The target was a DUF3892 domain-containing protein from Algoriphagus: MERFRIFFVKKTTKGPSEGDITHVGGINELGEKWSISIDEAIEGINAGIWEFYLLENFEEIPVNICTLNASETFLTAKGQGYLHNLLEDLPECDLAFQL

The starting binder was a nanobody, numbered here sequentially along its chain: EVQLVESGGGVVQPGGSLRLSCAASGFDISKYDLYWYRQAAGIERELIASITWSGTTNYVDSVKGRFTISRDNSENTMYLQMNSLRAEDTGLYYCAAESAPSRLKRNEGIPDYWGQGTLVTVSS

Co-folded model of the target and the binder:
Amino acid sequence: MERFRIFFVKKTTKGPSEGDITHVGGINELGEKWSISIDEAIEGINAGIWEFYLLENFEEIPVNICTLNASETFLTAKGQGYLHNLLEDLPECDLAFQL
Amino acid sequence: EVQLVESGGGVVQPGGSLRLSCAASGFDISKYDLYWYRQAAGIERELIASITWSGTTNYVDSVKGRFTISRDNSENTMYLQMNSLRAEDTGLYYCAAESAPSRLKRNEGIPDYWGQGTLVTVSS
Repeated sequence: MERFRIFFVKKTTKGPSEGDITHVGGINELGEKWSISIDEAIEGINAGIWEFYLLENFEEIPVNICTLNASETFLTAKGQGYLHNLLEDLPECDLAFQL
Repeated sequence: EVQLVESGGGVVQPGGSLRLSCAASGFDISKYDLYWYRQAAGIERELIASITWSGTTNYVDSVKGRFTISRDNSENTMYLQMNSLRAEDTGLYYCAAESAPSRLKRNEGIPDYWGQGTLVTVSS
């Protein structure tokens, strides 16, 4: 099982769901951006294909699946001392970090 | 030994149909993204259709609406249904496979395995 760092997210830009995270993404060793939908990310975590994490204050924060009910499944990253989902703090794709 | 073996190529008239198969052996396609490429004479090999391990499909504009990629994980086989064939569809058709994690390592999608190709000729 391979681990991938999430560097950025994509969010819905218009309509009643504006601001919802639709994709997570990162930057590979060649400096190229990748992104996948939340659904594919969840399916791959459940299938044991990959794991995800993000960095906050130089600490790896695991990305987990959160299920509110049978129809509401999403990704979360909960850091020690934080009350909110840290994925929401990541920049959008066009502002991705440089290494 | 890992192999991808294409079949189903042949000669057809414009407007005709063909169904290509890509049978995999030596690995399980269920965790692989799968691709069809084609190569016309004197031209670089081009990606024309893809299907992810989870079933999401994508097509280049020139084949969209005419070609359908599908997979049958229980048969370890991928297919390409080609309808409304045109002279410009003539070429050597390759299947290819890439492990799903590899896509996150390389945005361009460099396949791990390639088939030998099957020839499609659309006579004009």

All structures and binding outcomes described here were computed, not measured.

The first round made two swaps in the binder, S54R and R103G. S54, in CDR2, only grazed the target's E40 and E43, while R103, in CDR3, formed a salt bridge with E40. The pair was predicted to impair binding severely, so the start remained the working design. The variant could not be placed reliably on the target. Losing the bridge or loosening the loop with glycine may have been responsible, but the swaps were not separated.

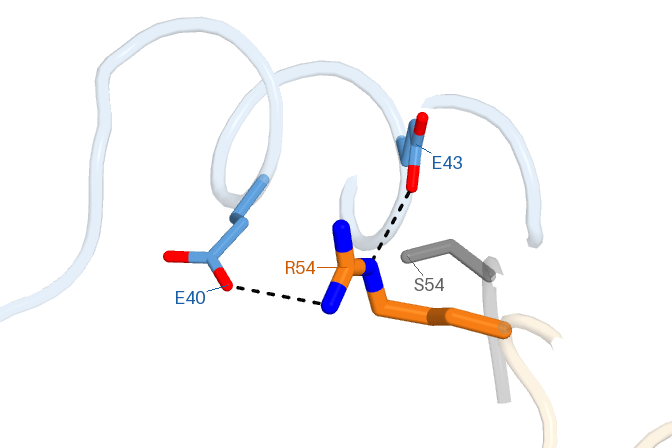
The binder's S54R swap, with the old side chain in gray, the new one in orange, and target residues E40 and E43 in blue. Here and below, any dashes link polar atoms that lie close in one sampled model; the description keeps to bonds found in a majority of the models.

Round two combined P101I and L104I in CDR3. P101 rested against the target's F4 and I49, and L104 sat among its aromatic residues F4, W34, W50 and F52. This variant came out behind in the prediction and was dropped. Its pose was uncertain. Both positions stayed hydrophobic, which suggests a problem of shape, since isoleucine branches close to the backbone and fits differently from leucine or proline.

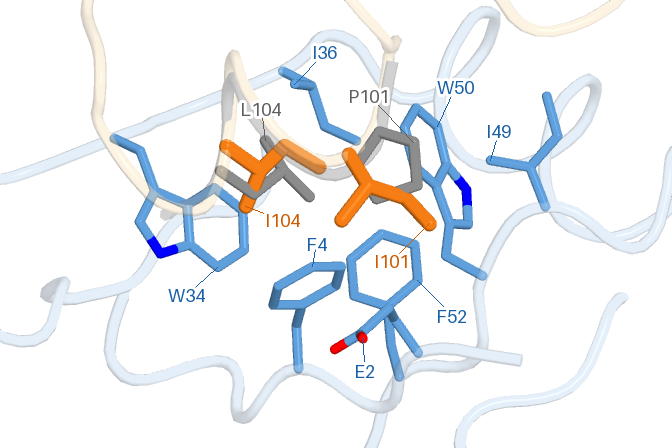
L104I and P101I beside target residues F4, W34, I49, W50 and F52.

Next came R106L and N107L, also in CDR3. R106 brushed the target's N28 and E32. N107 lay against E32 and K33, with a backbone hydrogen bond to E32 and another hydrogen bond to the backbone of K33. The result was far inferior by the score, and no dependable complex emerged. Two leucines may have been poor partners for this polar stretch of target strand.

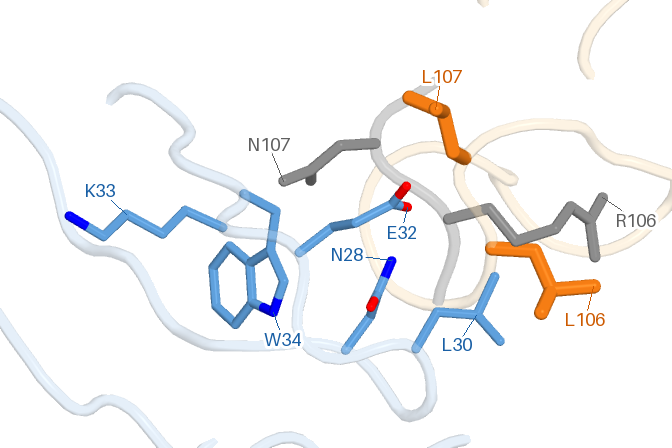
N107L and R106L near target residues N28, E32 and K33.

Round four paired K31L with R103V. K31, in CDR1, hydrogen-bonded to the backbone of the target's A47 and leaned on I49, while R103 bridged to E40. By the model, the variant was much less likely to bind, and its contacts could not be established. Neither new side chain could form a hydrogen bond or salt bridge, so either loss might have contributed.

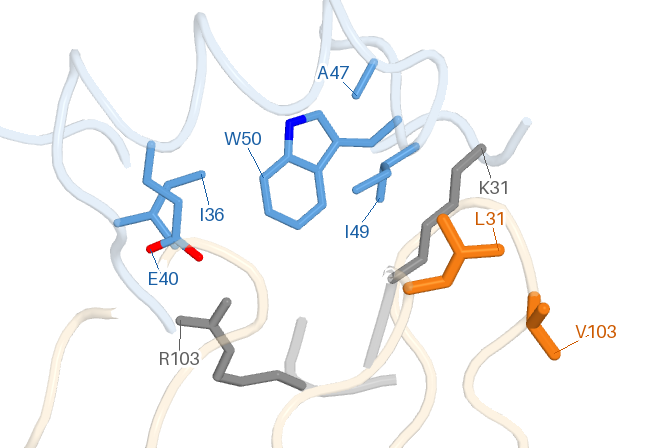
K31L and R103V, laid onto the working design's pose, with target residues E40, A47 and I49.

Round five made the single swap K105Q. This CDR3 lysine formed a salt bridge with the target's E2, lay against F4 and made a backbone hydrogen bond to N28. The variant fell far behind in the prediction and had no trustworthy pose. Glutamine lacks the charge and has a shorter hydrocarbon stretch, so it plausibly served both E2 and F4 less well.

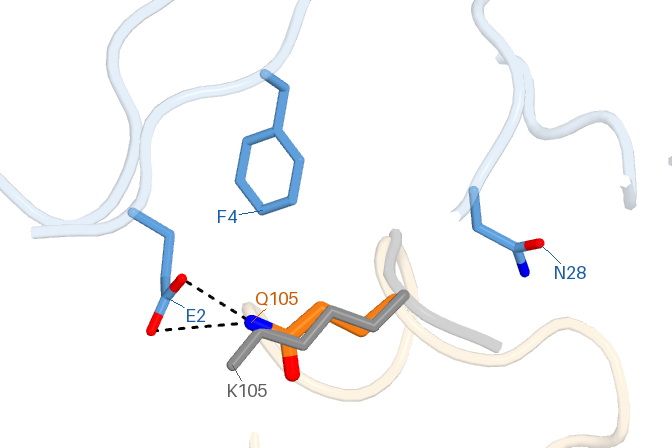
K105Q with target residues E2, F4 and N28.

W53R and P101N followed. W53, in CDR2, hydrogen-bonded to the target's E40 and covered E43, G44 and A47 on a helix, along with nearby I49. P101 touched the target's F4 and I49. Together the swaps were predicted to impair binding greatly. No reliable structure showed why, but both put polar groups where rings had supplied close packing.

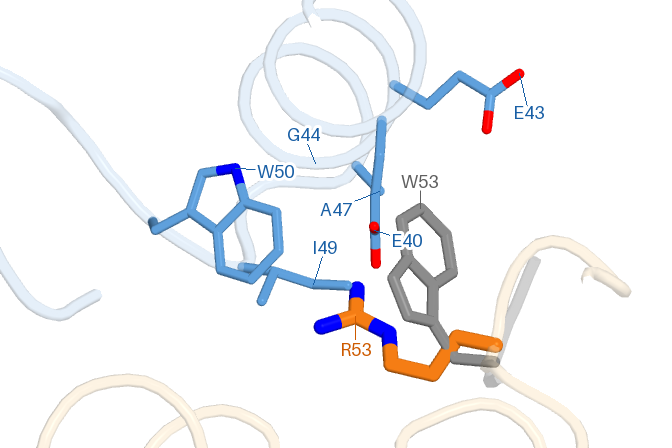
W53R, superimposed on the working design's pose, with target residues E40, E43, G44, A47 and I49.

Round seven tried S54H and R103W, replacing the serine at the fringe of the target's E40 and E43 and the arginine paired with E40. The variant was much inferior by the score, and its placement was unresolved. The lost charge pair or the added bulk of the rings could have been the cause.

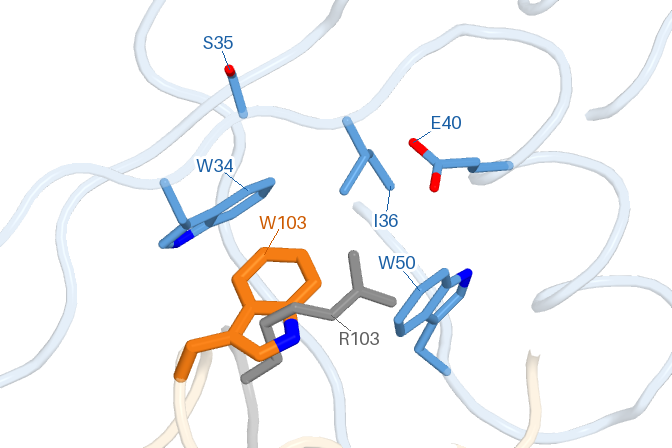
R103W near target residues W34, I36, E40 and W50.

In round eight, K105S shortened the lysine that met the target's E2, F4 and N28. The model judged this binder less likely to bind and did not settle on a pose. Serine was presumably too short to cover F4, and it had no charge to offer E2.

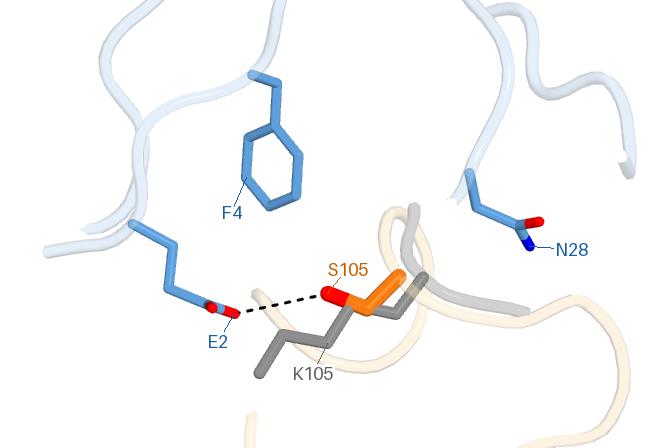
K105S with target residues E2, F4 and N28.

Round nine introduced N107R where the binder lay along the target's E32 and K33 and hydrogen-bonded to both. Predicted binding was about unchanged, and the start was still the working design. Arginine reproduced the asparagine's contacts, although the binder's A100 lost touch with the target's I49. The reliance on backbone hydrogen bonds here may explain why another polar side chain was tolerated.

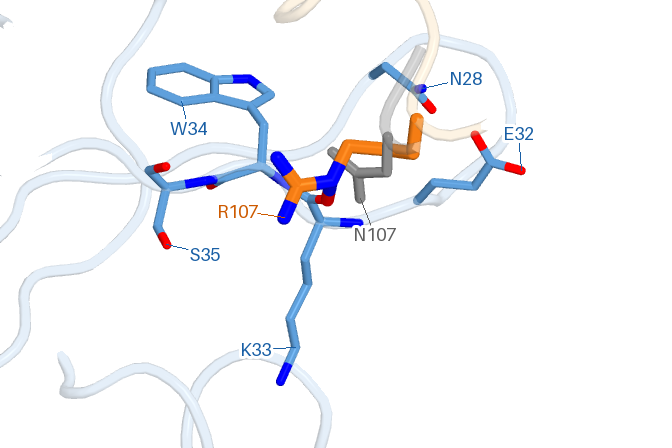
N107R alongside target residues E32, K33 and W34.

Round ten tested R103E, reversing the charge of the arginine that bridged to the target's E40. It came out far behind in the prediction, with no convincing bound arrangement. The likely reason was that an attraction had become a repulsion between two carboxylates.

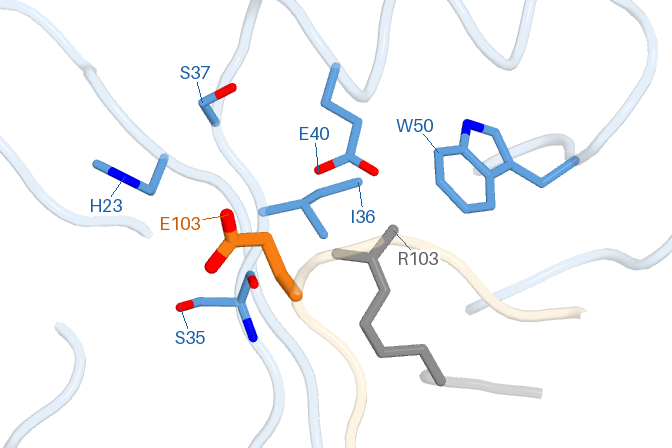
R103E, laid onto the working design's pose, with target residues I36, S37, E40 and W50.

Round eleven combined S54R with E98R. S54 scarcely reached the target's E40 and E43, and E98, in CDR3, had no persistent target contact. The pair was predicted to improve binding, and both swaps entered the working design. R54 lay against E40 and formed salt bridges with both glutamates, while the binder's W53 gained contact with the target's W50. R98 still made no steady contact. The new bridges offer a natural explanation, but E98R might also have helped by making the binder more positive toward an acidic target, so neither swap can take sole credit.

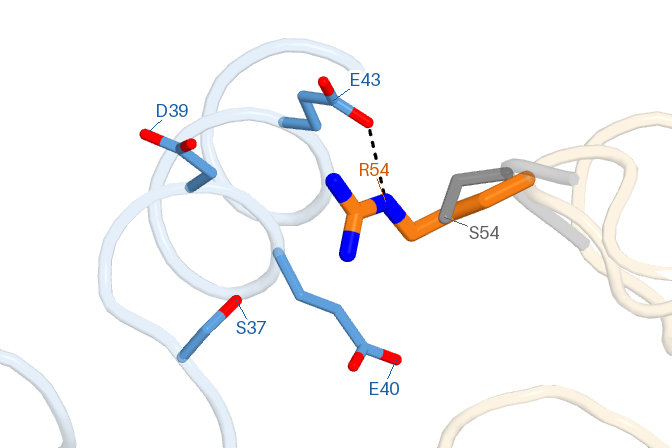
S54R facing target residues S37, D39, E40 and E43.

R54I then replaced the arginine that bridged to the target's E40 and E43. This was inferior by the score to the new working design, so R54 stayed. Isoleucine touched the target's D39, E40 and E43 but formed no salt bridges, and the binder's D33 now sat near the like-charged E40. Elsewhere, the binder's L104 reached the target's I36, and N107 gained a hydrogen bond to the target backbone at K33. Those gains apparently could not make up for poorer charge matching at the acidic helix.

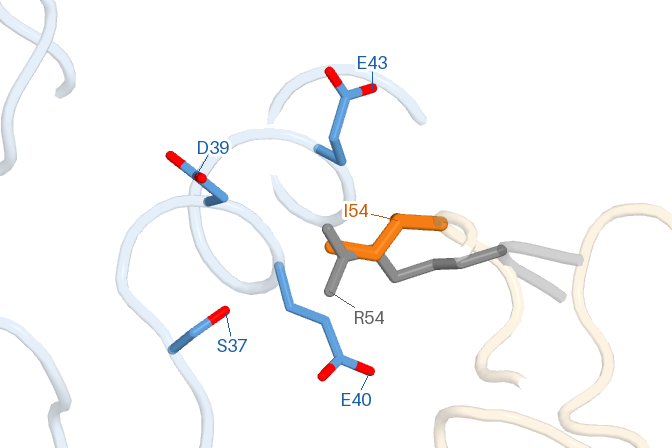
R54I facing target residues S37, D39, E40 and E43.

Round thirteen made P101A, at a proline that by then contacted the target's F4, I49 and W50. The variant came out ahead in the prediction and became the working design. Alanine kept only the contact with F4, so the contacts do not explain the gain. Removing proline's backbone constraint may have let CDR3 settle more comfortably.

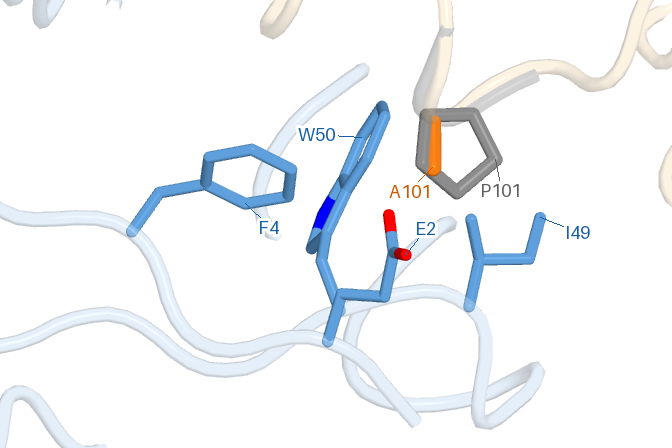
P101A with target residues E2, F4, I49 and W50.

Round fourteen joined W53F to K105L. W53 hydrogen-bonded to the target's E40 and pressed against E40, E43, G44, I49 and W50, while K105 engaged E2, F4 and N28. The variant was about level by the score and was not adopted. F53 kept the packing without the hydrogen bond, and L105 kept F4 and the backbone bond to N28 without the salt bridge. The binder's R54, A101 and L104 added packing against the target's E43, E2 and I36, respectively. In this background, the two lost polar interactions seemed dispensable as long as packing was preserved.

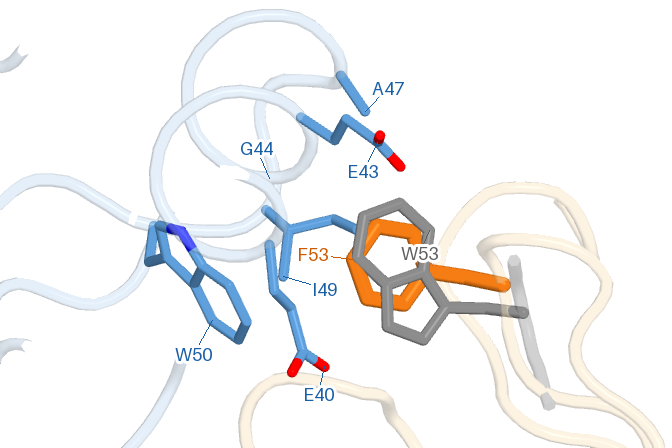
W53F against target residues E40, E43, G44, I49 and W50.

Round fifteen changed the same positions with W53K and K105S, removing the ring on the target's helix and the lysine beside its E2 and F4. By the model, this binder was far less likely to bind, and it could not be positioned with confidence. Unlike the previous pair, these swaps gave up both the flat aromatic surface and the reach to F4, which probably mattered.

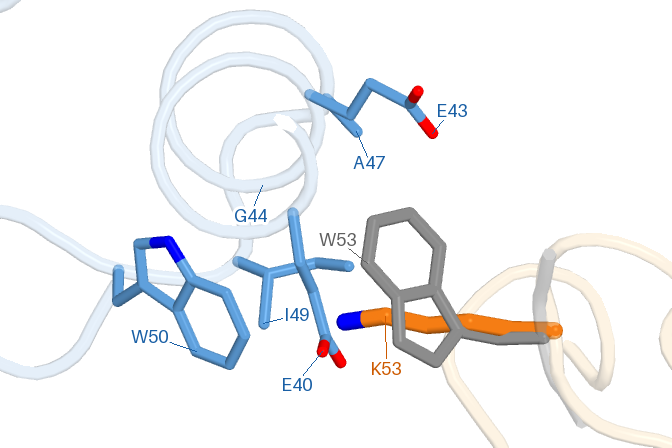
W53K, superimposed on the working design's pose, with target residues E40, E43, G44, I49 and W50.

Round sixteen brought K31N and R106G. K31 now simply rested on the target's I49, and R106 skimmed N28, L30 and E32. The swaps were predicted to impair binding and were set aside. Both new residues kept those contacts. The binder's A101 gained contact with the target's E2, while N107 lost its packing against E32. These small shifts explain little, though reduced positive charge or a floppier CDR3 might have contributed.

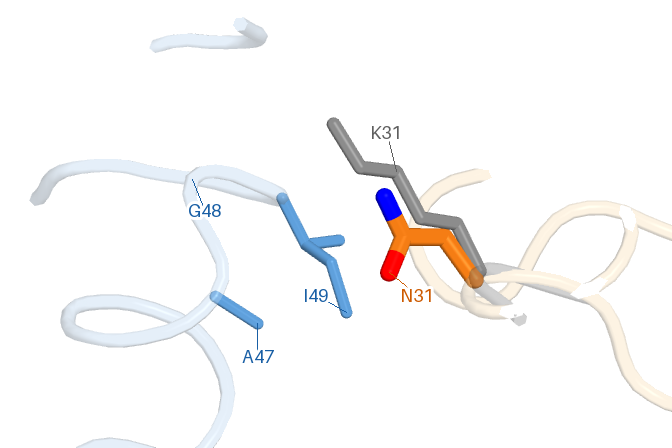
K31N beside target residues A47, G48 and I49.

Round seventeen paired A101S with R103Y. A101 touched the target's F4, and R103 held its salt bridge to E40. The prediction was essentially a tie, and the working design was retained. S101 kept F4 and added a hydrogen bond to the target's E2. Y103 lay against the target's W34 and I36 and hydrogen-bonded to the backbone of S35, while the binder's W53 lost its hydrogen bond to E40. The new contacts may have offset the losses, especially with R54 now available to pair with E40.

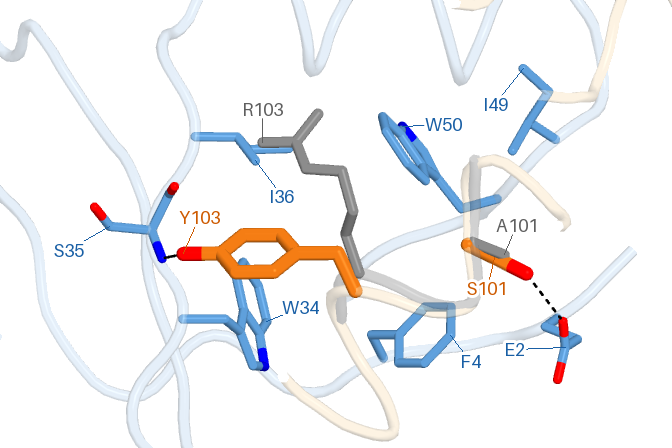
R103Y and A101S with target residues E2, F4, W34, S35 and I36.

In round eighteen, L104W enlarged the leucine seated among the target's F4, W34, W50 and F52. The variant was far inferior by the score and was discarded. Tryptophan still touched F4, W34 and W50 and reached I36, but it lost F52. The larger ring probably could not sit in the aromatic pocket as leucine had.

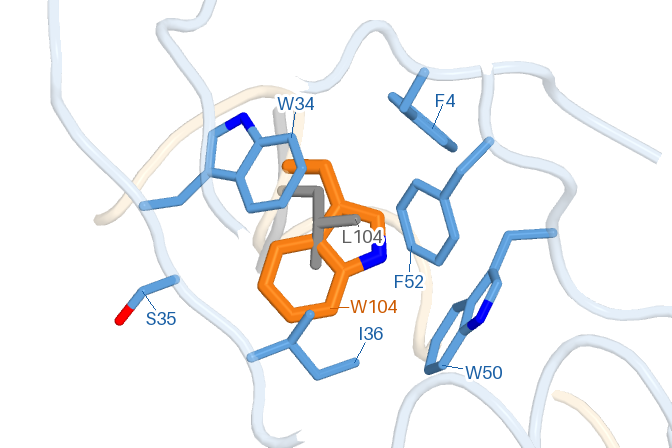
L104W among target residues F4, W34, I36, W50 and F52.

The best design of the series carried S54R, E98R and P101A, and came out far ahead of the start in the prediction: EVQLVESGGGVVQPGGSLRLSCAASGFDISKYDLYWYRQAAGIERELIASITWRGTTNYVDSVKGRFTISRDNSENTMYLQMNSLRAEDTGLYYCAARSAASRLKRNEGIPDYWGQGTLVTVSS

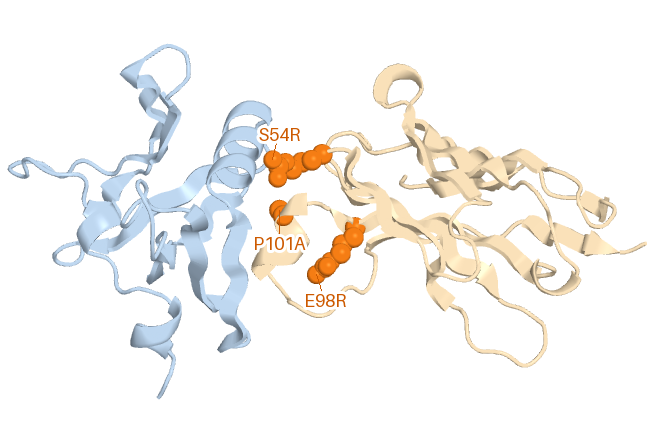
The whole final complex, with the target in pale blue, the binder in pale orange and the side chains that differ from the start as orange spheres.

Overall, the predictions favored a binder that covered the target's aromatic patch and brought positive charge to the glutamates around it. On the patch, they preferred leucine at binder position 104, among the target's F4, W34, W50 and F52, and alanine over proline at 101. On the target's helix, they favored an aromatic ring at binder position 53 and arginine at 54 to pair with E40 and E43. Arginine at 98 was carried along, but its own contribution was never isolated.

Other binder positions allowed some choice. Position 103 suited arginine, directed at the target's E40, although tyrosine was tolerated alongside A101S. Position 105 appeared to need enough hydrocarbon to cover the target's F4, supplied by lysine or, alongside W53F, by leucine. Position 107 accepted asparagine or arginine, both of which kept the backbone bond to the target's E32.

The predictions argued against an acid at binder position 103, tryptophan at 104, glutamine or serine at 105, and isoleucine at 54. With less certainty, because the swaps came in pairs, they also discouraged giving up the ring at 53 or stripping the positive charges from 31 and 106.